# Substitutions in a nanobody against a DUF3592 domain-containing protein

The binder covers a surface made mostly of β-strands on a DUF3592 domain-containing protein from a Betaproteobacteria bacterium, where aromatic and other nonpolar side chains lie among glutamates and lysines. All structures and outcomes here are computed predictions, and no binding has been measured.

Target: MKRLIPLMLLPWIGYAISGEITKQYWFDGEVERMGNETRFSTLMVTYQQTIDPNKRVNCTVFNKNGKTIAGASKRSSAYIAHLSFKLKDKYRYQQVEVACE

Starting nanobody: QVQLQESGGGLVQAGGSLRLSCAASGTIRRIIFMGWYRQAPGKERELVAGIGSGGNTIYADSVKGRFTISRDNAKNTVYLQMNSLKPEDTAVYYCAVVEDTPSYNTPLEFYWGQGTQVTVSS

In silico complex, binder last:
């Protein structure tokens, strides 16, 4: 997605149609034993776009500092891609961001 | 790989009930999420209900109080009891499963059923 402050309407119209994350939610994981007990949480992401029903969608998860912590590539079915990530539980309580393209 | 067998769809009058079932089989590591999604014509596939291996649940707002999800971990089977059905519940219902992996900070695989039609007539 590209933003052009001087001419916000025209570039926005083009990019606003391409796709978006329509659903993003956390689902609790189980406790795992790894020396110290470590939990995980599952981040569920749904991405929808209108251009290619079989588009390969690439999604990246960033931590609060902008560092990449996970990524996935999925081919859409009927314009929709569903992705999930097994993340350490600490990221559920951080301000993570997800970007898909 | 995981294979999903759905059953229980059909035609029902408004106010009626249906129970969907989905059994997972094949080479299965631990299943951490089982759920139901639905897709009506011209709409996105949306989460209806999900249940984790520990029994925690999530529901779409539109079905809360009417639908109940449950699972039998021994059979790797998830159920959706749908009560007080409305015409707007008409959709293809897809079973979805997420299988665990040994690594952290990695993608998980979704597995999907073929879908079962639910039609609610007035």
């Amino acid at each position: 997605m590209k933003r052009l402050i001087p001419l916000m309407l025209l570039p926005w119209i083009g990019y606003a149609i391409s796709g978006e994350i329509t659903k993003q939610y956390w689902f609790d994981g189980e406790v795992e034993r790894m020396g110290n007990e470590t939990r995980f949480s599952t981040l569920m992401v749904t991405y929808q776009q209108t251009i290619d029903p079989n588009k390969r969608v690439n999604c990246t998860v960033f931590n609060k500092n902008g560092k990449t912590i996970a990524g996935a590539s999925k081919r859409s079915s009927a314009y929709i891609a569903h992705l999930s990530f097994k993340l350490k539980d600490k990221y559920r309580y951080q301000q993570v961001e997800v970007a898909c393209e | 790989q995981v294979q999903l067998q759905e059953s229980g769809g059909g035609l029902v009058q408004a106010g009626g009930s249906l129970r969907l079932s989905c059994a997972a089989s094949g080479t299965i590591r631990r299943i951490i999420f089982m759920g139901w999604y639905r897709q009506a014509p011209g709409k996105e596939r949306e989460l209806v209900a999900g249940i984790g291996s520990g029994g925690n649940t999530i529901y779409a707002d539109s079905v809360k109080g009417r639908f109940t999800i449950s699972r039998d971990n021994a059979k790797n089977t998830v159920y959706l009891q749908m009560n007080s059905l409305k015409p707007e519940d008409t959709a293809v219902y897809y079973c979805a499963v997420v299988e665990d992996t040994p690594s952290y900070n990695t993608p998980l695989e979704f597995y999907w059923g073929q879908g079962t039609q639910v039609t609610v007539s007035s």

Numbering is sequential along each chain, without an antibody scheme. At the start, the binder's CDR3 pairs its backbone with target S84 and K86, while CDR1 and CDR2 cover the area around target F27, E30 and F40. Each mutant is made from, and compared with, the incumbent, the best design so far.

Mutant 1. S53→R in CDR2 and F110→Y in CDR3 likely make the binder neither tighter nor looser. R53 trades a hydrogen bond to target E30 for a salt bridge, and Y110 lies against target M44, H82, L83 and S84 as phenylalanine does. Binder L108 loses a hydrogen bond to target S84, possibly offsetting any gain. Neither substitution is kept.

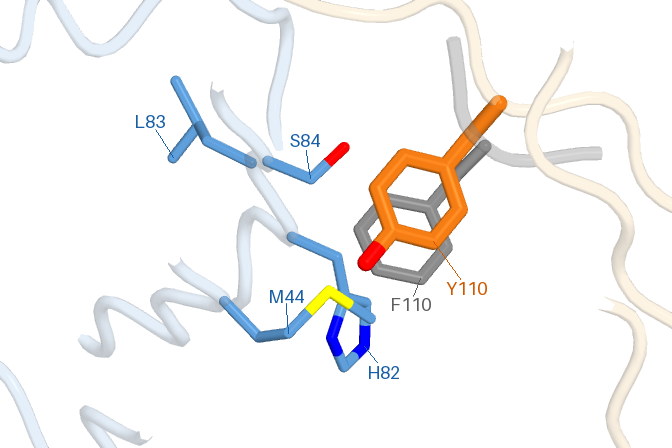
F110→Y beside target M44, H82, L83 and S84, with the old side chain gray, the new one orange and target residues blue. The close-ups each come from a single predicted structure, whose polar contacts are dashed; the text follows the consensus of the predictions, so the two can differ.

Mutant 2. With I58→L in CDR2 and T106→D in CDR3, the predicted strength of binding shrinks. In the incumbent, I58 rests on target Y25 and F27, and T106 pairs its backbone with target K86. The mutant cannot be placed reliably and is dropped. Aspartate's poor fit to strand conformations is one possible cause.

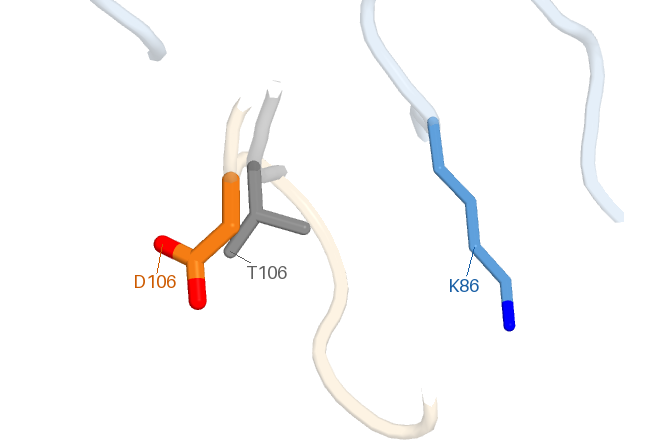
T106→D beside target K86.

Mutant 3. The form with N56→S in CDR2 and P107→G in CDR3 is predicted to grip the target more tightly. N56 gives up packing on target F27, and P107 on target A72 and F85, and their replacements only graze the surface. The contacts do not explain the gain, though glycine may let the loop settle more easily. Both substitutions are carried forward.

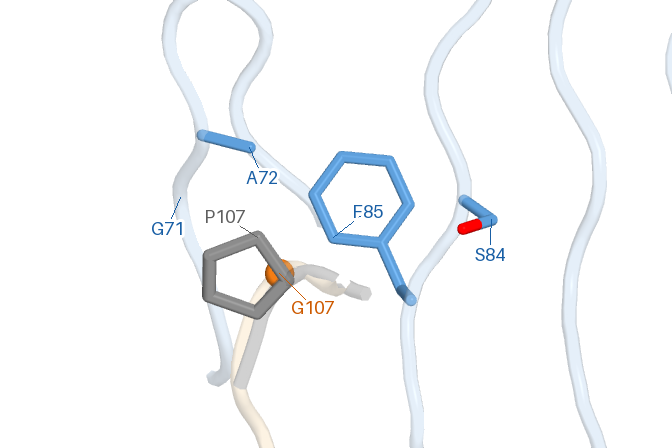
P107→G beside target G71, A72, S84 and F85.

Mutant 4. Modelled binding with G52→F and S53→H in CDR2 and L108→S in CDR3 worsens sharply. The incumbent's G52 and S53 skim target F27, D28 and E30, while L108 lies along target S84, F85 and K86. No dependable complex emerges, so crowding in CDR2 and lost nonpolar contact in CDR3 both remain possible. The incumbent stays.

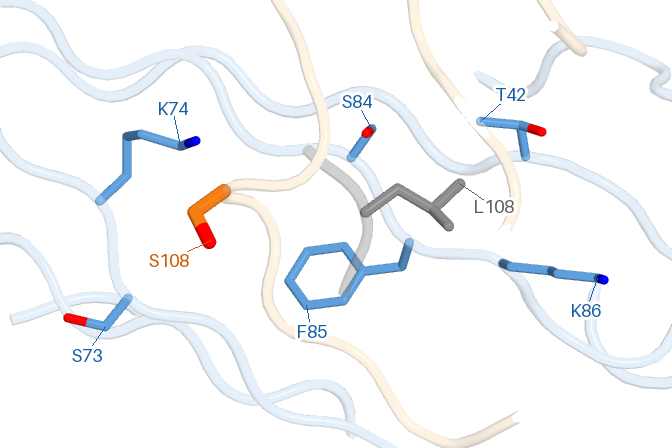
L108→S, overlaid on the incumbent's pose, near target T42, S84, F85 and K86.

Mutant 5. P102→G, N105→D and F110→P, all in CDR3, are predicted to leave the nanobody a stronger binder. D105 keeps asparagine's hydrogen bonds, adds a salt bridge to target K88 and packs against target I69 and Y91. G102 stays peripheral, P110 largely withdraws from target M44 and H82, and binder R30 gains a salt bridge to target E32. The new charge pairs plausibly outweigh the lost packing, though no substitution is isolated. All three are kept.

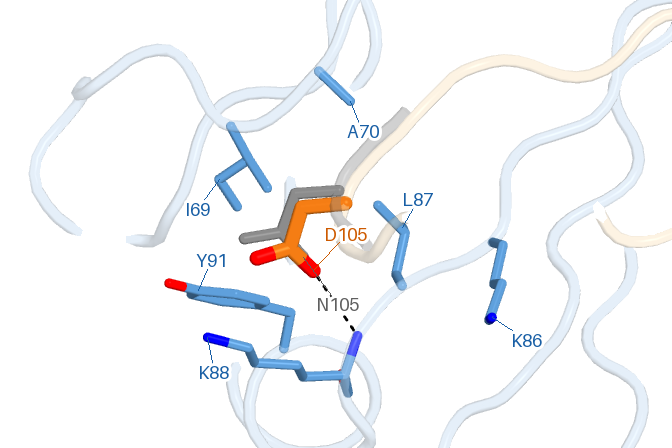
N105→D among target I69, K86, K88 and Y91.

Mutant 6. Predicted binding after I58→G in CDR2 is on par with the incumbent's. Isoleucine's packing on target Y25 and F27 all but disappears, while binder framework residue L47 picks up contact with target F27 and may compensate. The substitution is not kept.

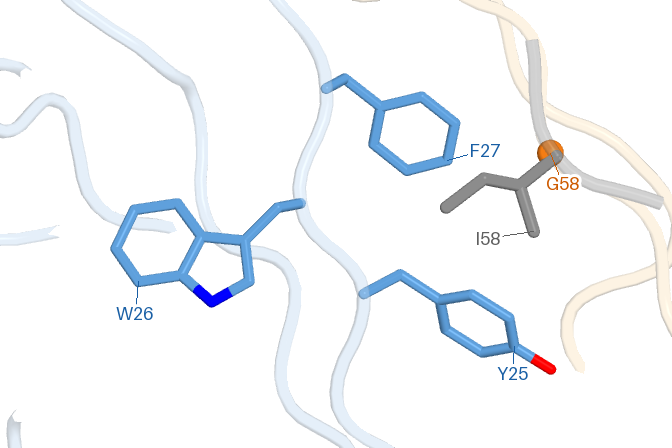
I58→G beside target Y25, W26 and F27.

Mutant 7. R30→K in CDR1, with G50→L and G52→Y in CDR2, likely makes a much looser binder. The incumbent's R30 bridges target E30 and E32, and both glycines sit just off target F27. Lysine may span the glutamates less well, or the larger CDR2 residues may lack room. The mutant's placement is too uncertain to tell, and it is set aside.

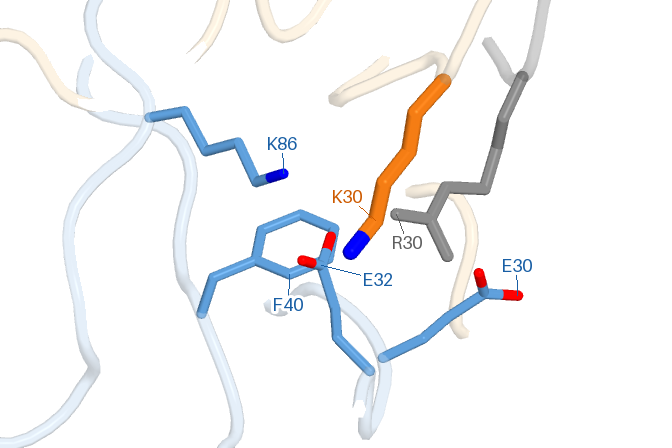
R30→K, overlaid on the incumbent's pose, near target E30, E32, F40 and K86.

Mutant 8. With Y104→G in CDR3, the computed strength of binding shrinks greatly. Tyrosine hydrogen-bonds to target E32 and packs against target E32, T38 and K88, whereas the glycine mutant has no well-defined bound position. Removing the whole side chain probably costs contact and also slackens the loop. Y104 stays.

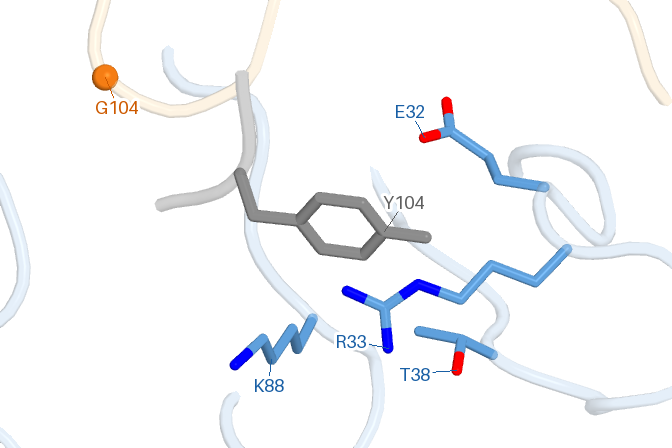
Y104→G, overlaid on the incumbent's pose, near target E32, T38 and K88.

Mutant 9. The form with I32→V in CDR1, G50→E in CDR2 and V98→I in CDR3 is expected to grip far less tightly. In the incumbent, I32 meets target F40 and K86, V98 meets target M44, and G50 lies close to target F27. A charge beside that aromatic ring could be costly, but without a trustworthy structure the cause stays open. None is kept.

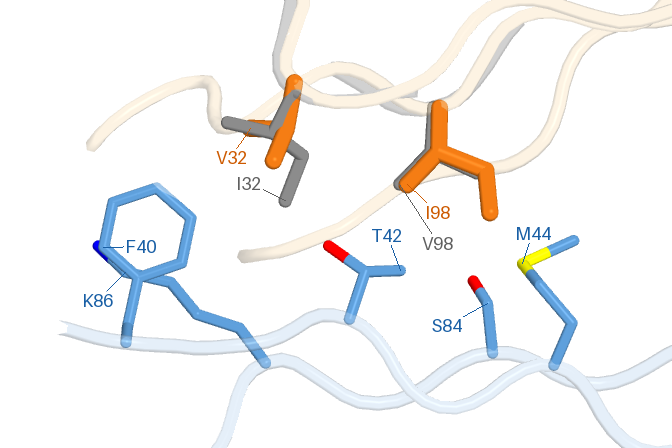
I32→V and V98→I, overlaid on the incumbent's pose, near target F40, M44 and K86.

Mutant 10. Predicted binding with R30→F and I32→L in CDR1 and L108→E in CDR3 worsens severely. Phenylalanine cannot replace arginine's salt bridges to target E30 and E32, leucine changes the shape facing target F40, and glutamate brings charge to the backbone pairing at target S84. Any of these could contribute, as the new contacts are unresolved. The incumbent stands.

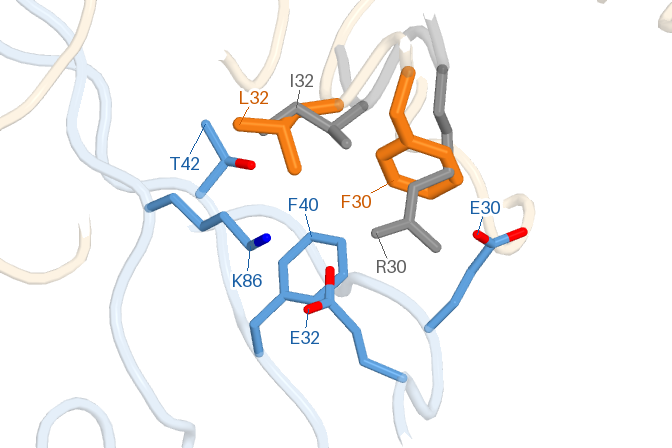
R30→F and I32→L, overlaid on the incumbent's pose, near target E30, E32 and F40.

Mutant 11. I58→F in CDR2, with G102→N and Y104→S in CDR3, leaves an about equally good binder in the prediction. F58 covers target Y25 and F27 as isoleucine does, and N102 makes no lasting contact. S104 loses target E32 and T38 but touches target F40 and hydrogen-bonds to target K88, while binder T101 regains a backbone hydrogen bond to target K86. In this combination, position 104 appears to manage without a ring. The incumbent is unchanged.

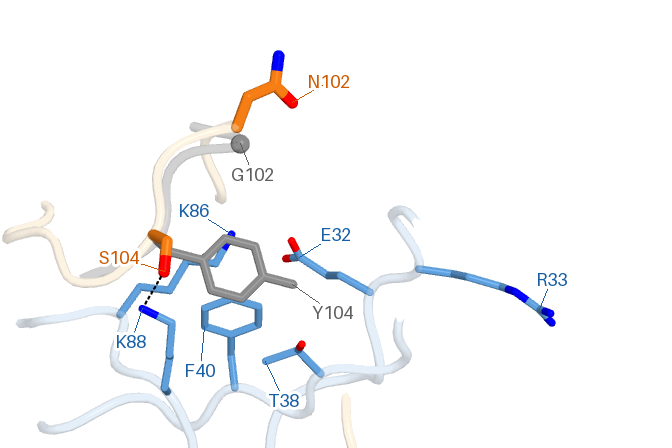
Y104→S and G102→N near target E32, F40, K86 and K88.

Mutant 12. Modelled binding after V98→I, S103→G and D105→L, all in CDR3, is far worse than the incumbent's. Beforehand, V98 touches target M44, the S103 backbone bonds to target K86, and D105 pairs with target K88. The mutant finds no reliable fit and is dropped. Leucine cannot form aspartate's salt bridge, but V98→I, shared with mutant 9, is also suspect.

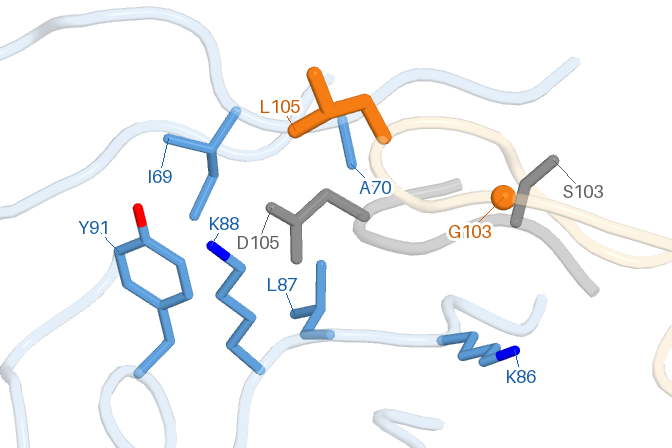
D105→L and S103→G near target I69, K86, K88 and Y91.

Mutant 13. E99→D in CDR3 likely makes the binder tighter than the incumbent. Neither residue is in steady contact with the target, so the contacts offer no explanation. The shorter acid may favor the loop's bound shape. D99 is carried forward.

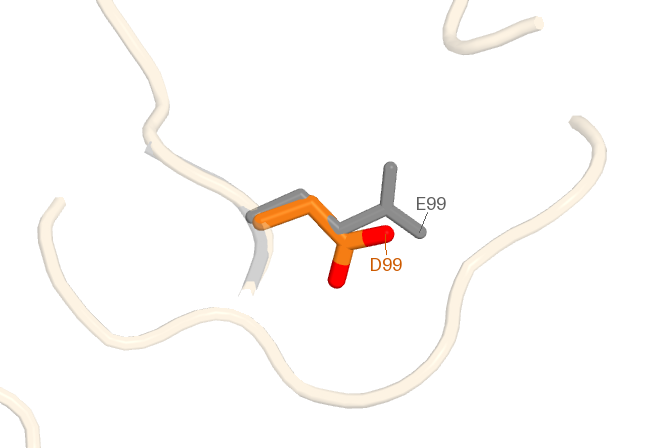
E99→D, with no target residue close enough to be drawn.

Mutant 14. With G52→R in CDR2 and D100→M and E109→W in CDR3, the expected strength of binding shrinks steeply. The incumbent's D100 and E109 form salt bridges with target K86 and K74, respectively, which neutral replacements cannot do. Arginine may also be too large for the space by target F27 and D28. The bound arrangement is uncertain, and nothing is kept.

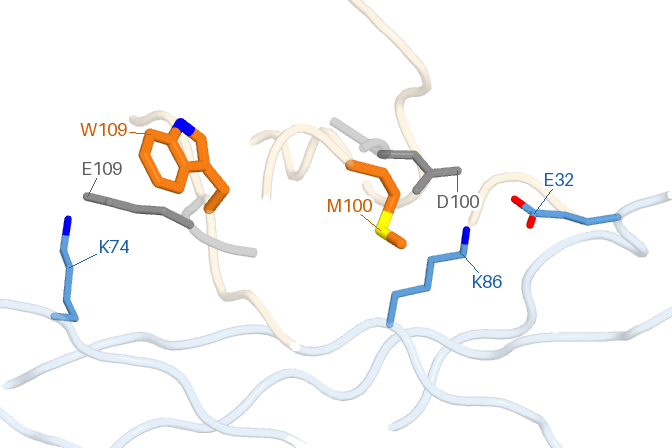
D100→M and E109→W, overlaid on the incumbent's pose, near target E32, K74 and K86.

Mutant 15. The form with S103→Y, Y104→F and T106→V in CDR3 is predicted to grip more tightly. F104 loses tyrosine's hydrogen bonds but keeps its packing on target E32, T38, F40 and K88 and extends it to target K86. Y103 and V106 retain their backbone bonds to target K86, and binder S53 gains a hydrogen bond to target E30. Ring packing and valine's preference for strands may both help. All three are kept.

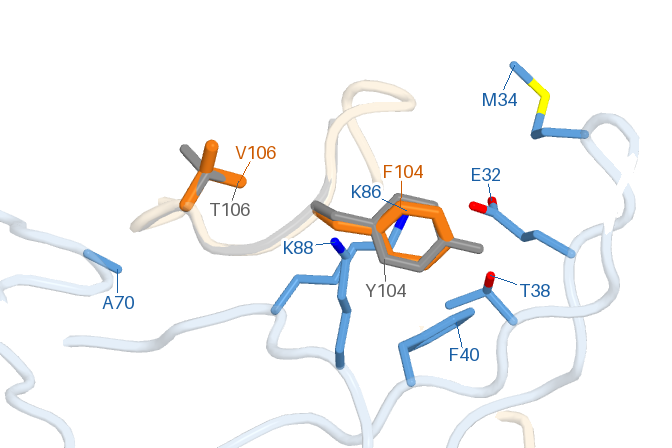
Y104→F and T106→V among target E32, T38, F40, K86 and K88.

Mutant 16. Computed binding with F33→W in CDR1 and D100→S and G102→R in CDR3 worsens greatly. In the incumbent, F33 rests on target F27 and M44, D100 pairs with target K86, and G102 brushes that lysine. The mutant has no credible placement. Tryptophan may crowd its site, and the CDR3 substitutions may turn attraction to target K86 into repulsion. The incumbent stays.

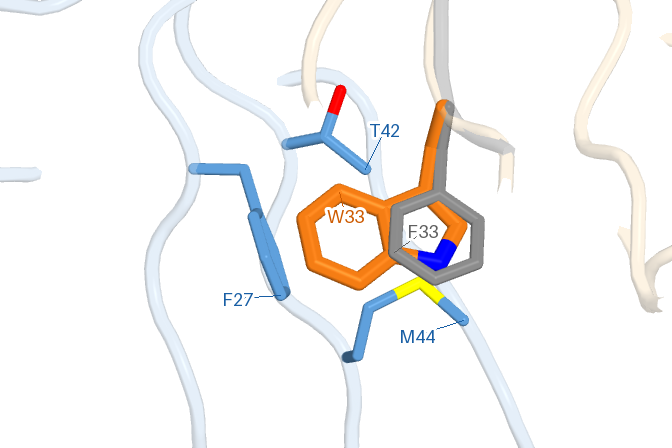
F33→W, overlaid on the incumbent's pose, near target F27, T42 and M44.

The best design is mutant 15, predicted to bind far better than the start, with a confidently modelled interface. It carries N56→S, E99→D, P102→G, S103→Y, Y104→F, N105→D, T106→V, P107→G and F110→P.

Final nanobody: QVQLQESGGGLVQAGGSLRLSCAASGTIRRIIFMGWYRQAPGKERELVAGIGSGGSTIYADSVKGRFTISRDNAKNTVYLQMNSLKPEDTAVYYCAVVDDTGYFDVGLEPYWGQGTQVTVSS

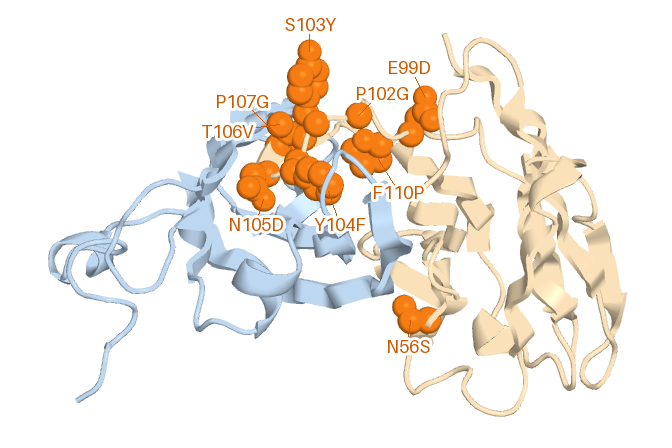
The final complex, with the target pale blue, the binder pale orange and side chains that differ from the start as orange spheres.

The predictions favor a CDR3 that pairs backbone to backbone with target G71, S84 and K86 through binder positions 105 to 108, with valine at 106, glycine at 107 and leucine at 108. They also favor matched charges: binder D100, D105 and E109 face target K86, K88 and K74, respectively, and binder R29 and R30 face target E32. Nonpolar binder residues I32, F33 and V98 cover target F27, F40 and M44, and framework Y37 and W112 meet target H82.

Binder position 104 appears to need a side chain, with phenylalanine in the best design and serine tolerated in one combination. Position 99 prefers aspartate to glutamate, position 58 accepts very different sizes, and 110 can do without its aromatic ring. The predictions argue directly against glycine at 104. They also caution against enlarging binder G50, G52, F33 or V98, making L108 polar, replacing R30, or removing the acids that face the target's lysines, although each of those substitutions is seen only alongside others.